The target is a DUF503 domain-containing protein from Poribacteria bacterium.

Target sequence: MRIGICTLYLTISDSQSLKEKRQVLKSLKDQIRNKFNVSIAEVEGQNHRRQAKLGIACIDNDTQNANRVLSKVVSFVEQFRLAEMVNYEIEII

Starting antibody Fv, numbered sequentially along each chain: VH: EVQLVESGGGLVQPGGSLRLSCATSGFTFGKYWLSWVRQAPGKGLVWIGEVDRSGSLINYTPSLKDQFTISRDNAKNTLYLQMNSLRAEDTAVYYCTRVVLMIDGAIIFYIDYWGQGTLVTVSS VL: DIQMTQSPSSLSASVGDRVTITCRASQDIGKNLNWYQQKPGKAPKLLIYYTDSLESGVPSRFSGSGSGTDFTFTISSLQPEDIATYYCQQTNFKSSTFGQGTKLEIK

Backbone model:
């Protein structure tokens, strides 16, 4: 059993309020949950106006499969129109 | 009355550069995203890119991002397109557009106003 | 990159006919699809946004439907002033894309 962990570091530059940022992040999280078999949560920056840190986890039998799923999530987030991905980290344990 | 007026088009030689301007009026400029769209004579619409309300987030069609630079000046209510290394295939009418962003359960983008366009001709 | 393919490329119809134009996305775009009308020599004009929402002032004979990858634009009863080229646009990704257009003519 392998656990894939992905950490996303995001900026929501167009956001003009904390409420607006939360709406954008809710949409992003919902879309990720709908497209991928992963668990996702905001882990830091909940009160930061423009920054967010998202944690994503998946379980798979195979390190390559876990990495493939998380890499697809990263690619999806890179194309998300209202956010800039400053950095990401993937770890398989 | 919402107005978007493009200027700066004209004849330019291959390899040249040109800067287009879009003067706007009749709306609160800083509350809207803006974009550039082009159309070669007798051809379809090609999306170039867009800029967010503050000017900090800019998205481009990937094949054009090294050639074109979009910026906005919220103090002057003006959108700009800097075009470099121009070639014959860049000959087109260039449209300035106003983009609506709505976040209401979904993230919705659409162009609600178009300028009349400015013609850029790159001599062959 | 997302490709948007319209069908047909051109179309002739009579006044009063029901006209249907389709737009197919190469990837799932949800409902993030808009329709624009461009009359000869003029800038495009928004008709429908978010698949099926009519822009203010657009006649009710225009409608849209679909989701995912397959979308339909319909004129319920063609009028002479509807002669134009019609474009779909996806807005789901950072790089937006137009379809190649559908030229509509009167028989």

All structures and outcomes here are computed predictions, untested by experiment.

## Variant 1: light Lys94

Versus the starting baseline, light p.Lys94Asp is predicted to be the weaker binder. In CDR-L3, the lysine hydrogen-bonds to the backbone of target Glu78 and Ala83 and lies against Gln79, Phe80 and Arg81. Aspartate keeps only the packing and backbone bond with target Gln79. A short, negative side chain is probably a poor partner for backbone carbonyls, and lysine stays.

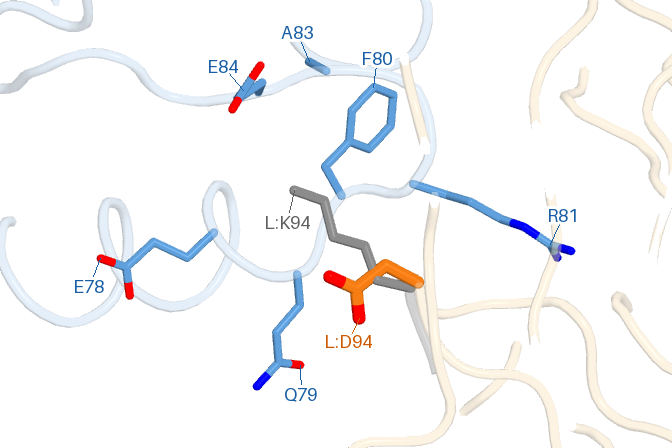
Light p.Lys94Asp near target Glu78, Gln79 and Ala83, with the old side chain gray, the new one orange and target residues blue. The close-ups each come from a single predicted structure, whose polar contacts are dashed; the discussion ignores those that don't recur across predictions.

## Variant 2: heavy Glu50 and light Lys94

Heavy p.Glu50Asn + light p.Lys94Phe is expected to lose a great deal of affinity and is dropped. It removes both the charge that pairs with target Arg81 and the lysine that bonds to the target backbone. Either loss could matter, but the variant cannot be placed reliably on the target, so its contacts are unknown.

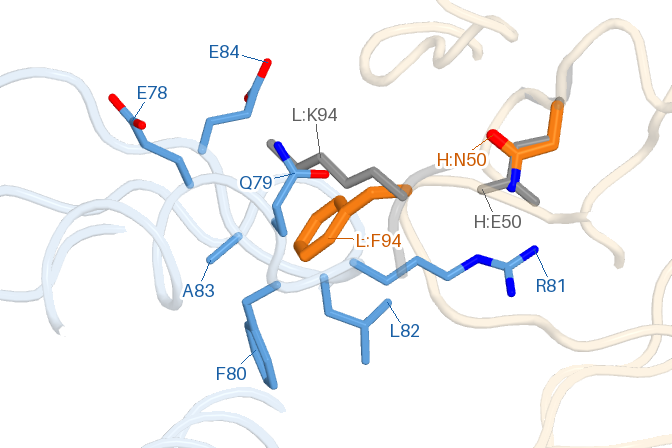
Heavy p.Glu50Asn + light p.Lys94Phe laid onto the baseline pose, near target Glu78 through Glu84.

## Variant 3: heavy Asp52

After heavy p.Asp52Ala, the binder shows a predicted gain in affinity and becomes the baseline. The CDR-H2 aspartate sits close to target Asp14, and alanine keeps that contact while presumably relieving the charge repulsion. Heavy Ser54 and Ser56 gain hydrogen bonds to target Asp14 and Ser13, respectively, and heavy Ile103 reaches target Glu20, although heavy Trp33 stops packing against Asp14.

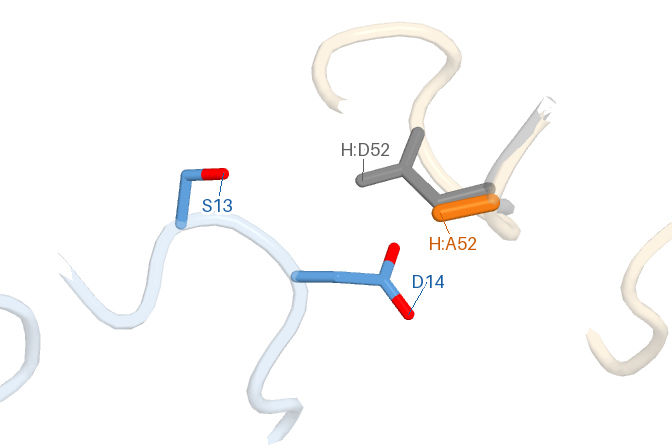
Heavy p.Asp52Ala beside target Ser13 and Asp14.

## Variant 4: light Phe93

The modelled interaction is essentially unaffected by light p.Phe93Arg. Phenylalanine only grazes target Gln79 and Arg81, while arginine settles against Gln79. The closer contact brings no evident benefit, so the baseline keeps phenylalanine.

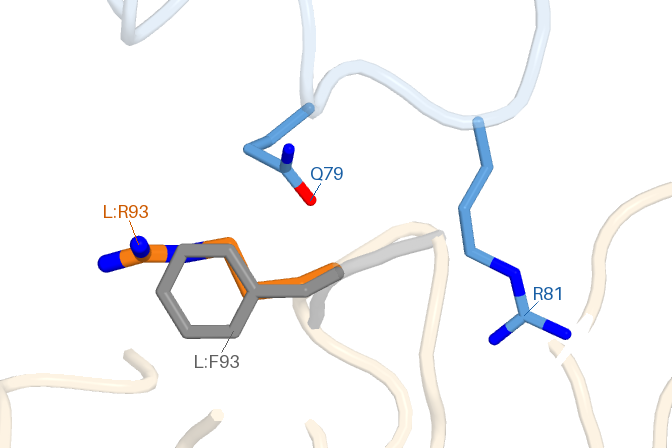
Light p.Phe93Arg with target Gln79 and Arg81.

## Variant 5: heavy Ile103

Swapped into the baseline, heavy p.Ile103Leu leaves predicted binding about the same. This CDR-H3 isoleucine rests on Glu20 and Gln23 in a target helix. Leucine rests on target Glu20 and Val24 and bonds to Gln23 through its backbone, apparently an even trade. Isoleucine stays.

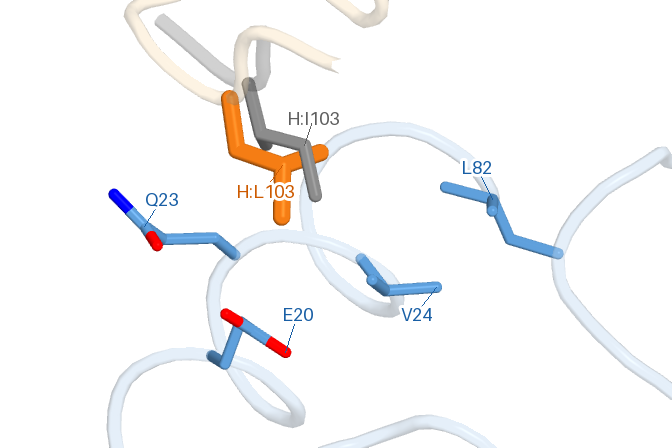
Heavy p.Ile103Leu near target Glu20, Gln23 and Val24.

## Variant 6: heavy Ser56 and light Asp28

Heavy p.Ser56Arg + light p.Asp28Tyr is predicted to bind about as well as the baseline. The serine hydrogen-bonds to target Ser13; arginine bonds to that residue's backbone but brings a positive charge near target Arg50, which may cancel any benefit. Light position 28 makes no lasting contact as either residue. Neither mutation is kept.

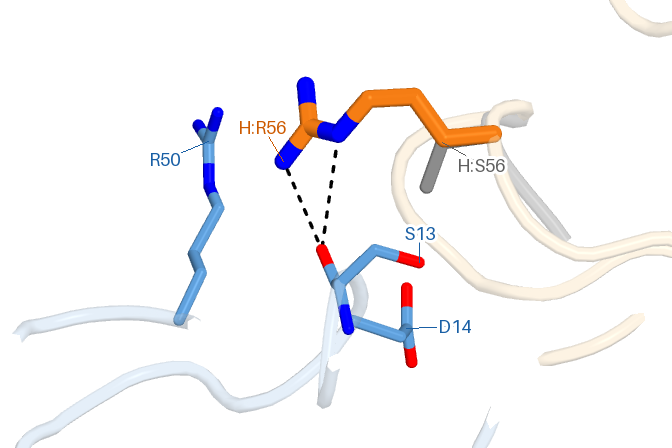
Heavy p.Ser56Arg with target Ser13, Asp14 and Arg50.

## Variant 7: light Phe93

Light p.Phe93Tyr is expected to keep roughly the affinity of the baseline. Both rings merely brush target Gln79 and Arg81, and the added hydroxyl finds no partner on the target. The baseline is unchanged.

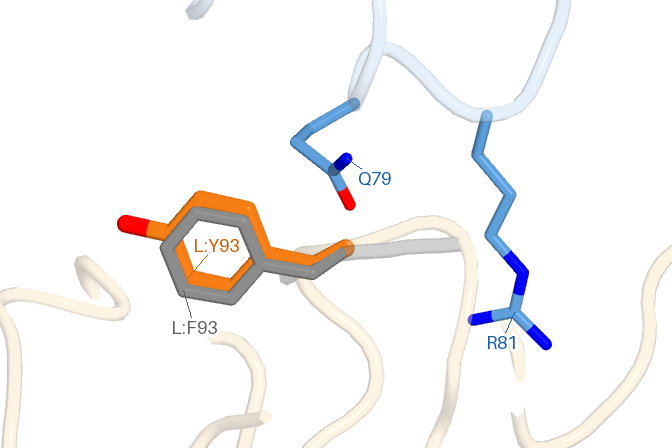
Light p.Phe93Tyr beside target Gln79 and Arg81.

## Variant 8: heavy Ile107

After heavy p.Ile107Tyr, the binder shows a loss in computed affinity. The CDR-H3 isoleucine fits against target Ser27, Phe80 and Leu82. Tyrosine gives up Phe80 while reaching target Val24 and bonding to the Gln23 backbone. Heavy Trp33, Leu101 and Ile103 also lose contacts with target Asp14, Leu82 and Glu20, respectively, suggesting that the large ring unsettles the wider fit. Isoleucine is retained.

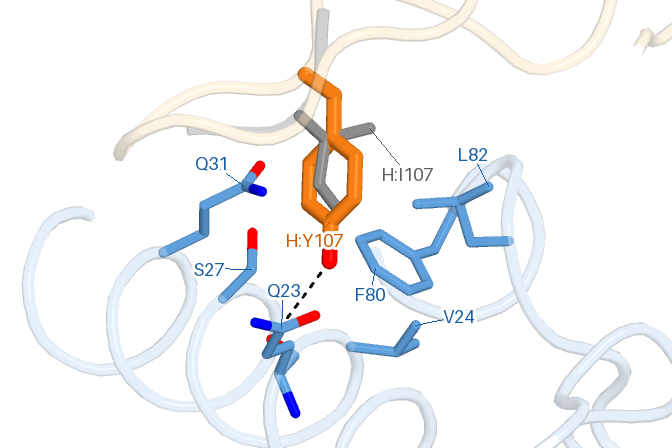
Heavy p.Ile107Tyr among target Gln23, Val24, Ser27, Phe80 and Leu82.

## Variant 9: heavy Leu57 and Phe109

The predicted interaction suffers with heavy p.Leu57Ile + heavy p.Phe109Ile, and the pair is discarded. Position 57 keeps target Glu84 but trades Leu82 for Asp14, while position 109 keeps target Arg81 and also lets go of Leu82. Poorer burial of that hydrophobic residue is a plausible cause, though neither mutation is tried alone.

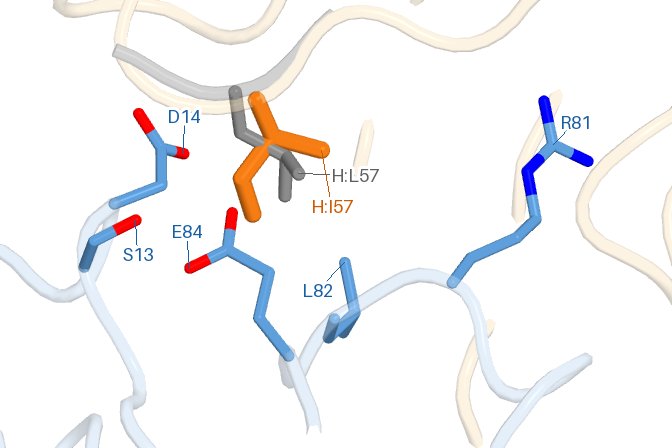
Heavy p.Leu57Ile near target Asp14, Leu82 and Glu84.

## Variant 10: heavy Arg53

Introduced into the baseline, heavy p.Arg53Lys impairs modelled binding. Lysine preserves the salt bridges to target Asp14 and Glu20 but loses a hydrogen bond to the Asp14 backbone and the packing against Gln16. Heavy Trp33 and Ile103 each lose a contact too. Arginine stays; its broad guanidinium group seems to supply more than charge.

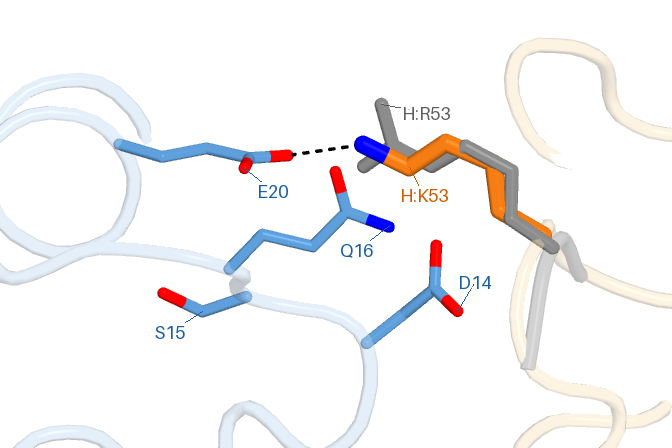
Heavy p.Arg53Lys with target Asp14, Gln16 and Glu20.

## Variant 11: light Asn92

Versus the baseline, light p.Asn92Phe is predicted to be the stronger binder. The CDR-L3 asparagine scarcely meets target Arg81, whereas phenylalanine lies against Gln31 and Phe76 on the target's helices. The ring probably buries surface that the small polar side chain leaves uncovered. It joins heavy Ala52 in the baseline.

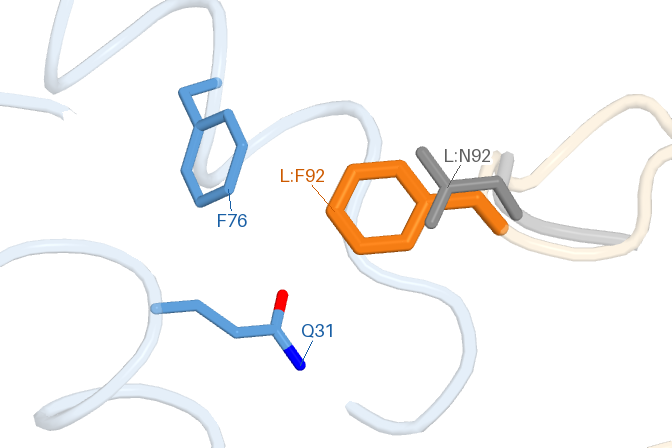
Light p.Asn92Phe beside target Gln31 and Phe76.

## Variant 12: heavy Glu50

Heavy p.Glu50Lys is expected to lose affinity sharply. Glutamate forms a salt bridge with target Arg81, while lysine carries the same charge as the arginine and hardly contacts it. Heavy Ile107 and light Asn32 pick up hydrogen bonds to target Arg81, but these apparently cannot replace the charge pair. Glutamate stays.

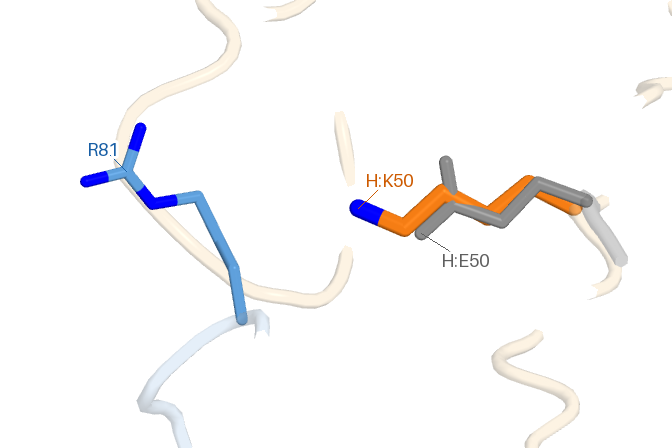
Heavy p.Glu50Lys with target Arg81.

## Variant 13: light Gly30 and Thr91

After light p.Gly30Glu + light p.Thr91Val, the binder shows a gain in predicted affinity, and both enter the baseline. Valine keeps threonine's backbone hydrogen bond to target Arg81 and adds packing against it. In CDR-L1, glycine has no stable contact, and glutamate only skims target Gln31, Asn34 and Lys35. Nearby, light Asp28 gains a salt bridge to target Lys35, which light Phe92 now also touches. The benefit may be partly indirect and cannot be assigned to either mutation.

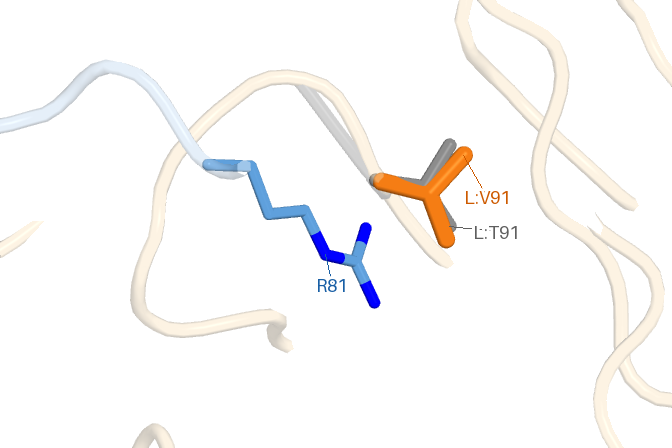
Light p.Thr91Val beside target Arg81.

## Variant 14: heavy Ala52

The modelled interaction suffers under the reversion heavy p.Ala52Asp. A negative charge again sits beside target Asp14, heavy Ser54 loses its backbone bond to that residue, and heavy Ile103 leaves target Glu20. Contacts regained by heavy Trp33 and light Lys94 do not appear to compensate. This supports the repulsion inferred in variant 3, and alanine stays.

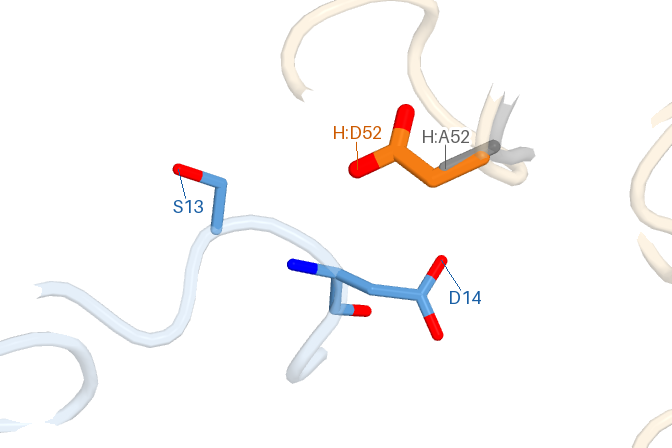
Heavy p.Ala52Asp near target Ser13 and Asp14.

## Variant 15: light Asp28 and Ser96

Swapped into the baseline, light p.Asp28Tyr + light p.Ser96Tyr severely impairs predicted binding. Light Tyr96 bonds to and presses against target Arg81, which serine hardly reaches, but light Tyr28 forfeits the salt bridge to target Lys35. That bridge is absent from the baseline of variant 6, so the same mutation may cost more here. Crowding by light Tyr96 is also possible. Neither mutation is kept.

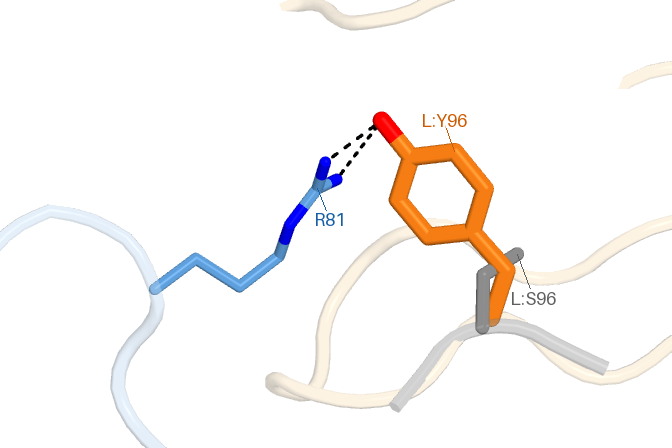
Light p.Ser96Tyr with target Arg81.

## Variant 16: heavy Ile103 and light Phe93

Versus the baseline, heavy p.Ile103Pro + light p.Phe93Leu is predicted to be much the weaker binder and is set aside. Proline loses target Glu20 and only grazes Gln23. Leucine loses target Phe76, which light Phe93 contacts in this baseline. Heavy Ile107 also leaves target Phe80, and the light Asp28 salt bridge breaks. Proline may distort CDR-H3, but the two effects cannot be separated.

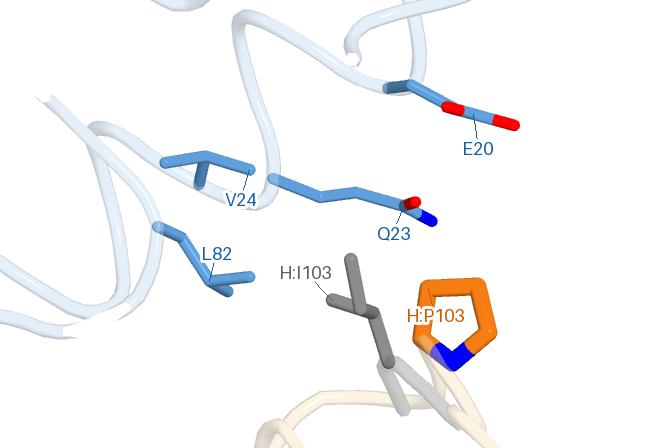
Heavy p.Ile103Pro near target Glu20, Gln23 and Val24.

## Variant 17: light Phe93

Light p.Phe93Gly is expected to lose affinity. Removing the ring ends its packing against target Phe76, leaving only glancing contact with Gln79 and Arg81, and light Phe92 slips off target Lys35. Lost surface and a more flexible loop could both contribute. Phenylalanine stays.

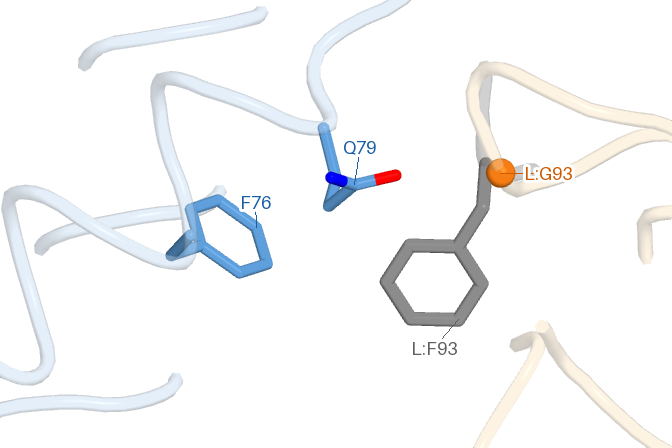
Light p.Phe93Gly with target Phe76 and Gln79.

## The resulting design

The best design overall is variant 13, which carries heavy p.Asp52Ala + light p.Gly30Glu + light p.Thr91Val + light p.Asn92Phe. It is predicted to bind far better than the start, and its interface is modelled with confidence.

Final sequence: VH: EVQLVESGGGLVQPGGSLRLSCATSGFTFGKYWLSWVRQAPGKGLVWIGEVARSGSLINYTPSLKDQFTISRDNAKNTLYLQMNSLRAEDTAVYYCTRVVLMIDGAIIFYIDYWGQGTLVTVSS VL: DIQMTQSPSSLSASVGDRVTITCRASQDIEKNLNWYQQKPGKAPKLLIYYTDSLESGVPSRFSGSGSGTDFTFTISSLQPEDIATYYCQQVFFKSSTFGQGTKLEIK

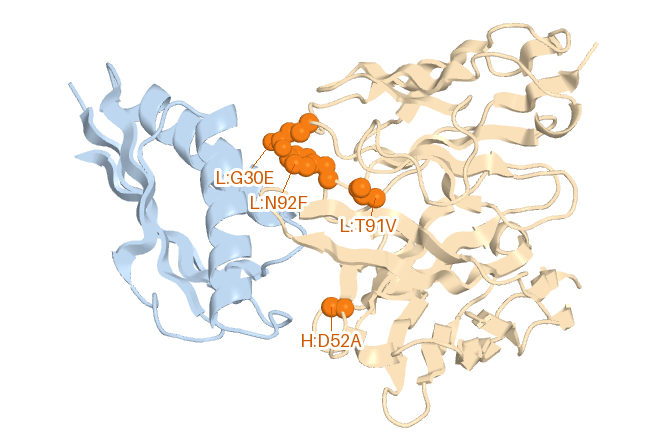
The final complex, with the target pale blue, the binder pale orange and side chains that differ from the start as orange spheres.

## What the target wants

The predictions favor matched charges: heavy Glu50 opposite target Arg81, heavy Arg53 opposite target Asp14 and Glu20, and probably light Asp28 opposite target Lys35. They prefer a small neutral residue at heavy 52, where the neighboring Trp33, Arg53 and Ser54 hydrogen-bond to target Asp14. At light 94 they favor lysine, which reaches the backbone of target Glu78.

They also favor close hydrophobic packing. Heavy Trp33, Leu57, Leu101, Ile107 and Phe109 surround target Leu82, while aromatic rings at light 92 and 93 cover target Phe76. Heavy 103 accepts isoleucine or leucine, and light Glu30 and Val91 are supported only as a pair.

The predictions argue against aspartate at heavy 52 or light 94, lysine at heavy 50 or 53, tyrosine at heavy 107 and glycine at light 93. Heavy Ile57, Pro103 and Ile109 and light Tyr96 are suspect, though each appears only alongside another mutation. Light 28 and 93 look tolerant early and gain contacts later, so a neutral result deserves another look once neighboring residues change.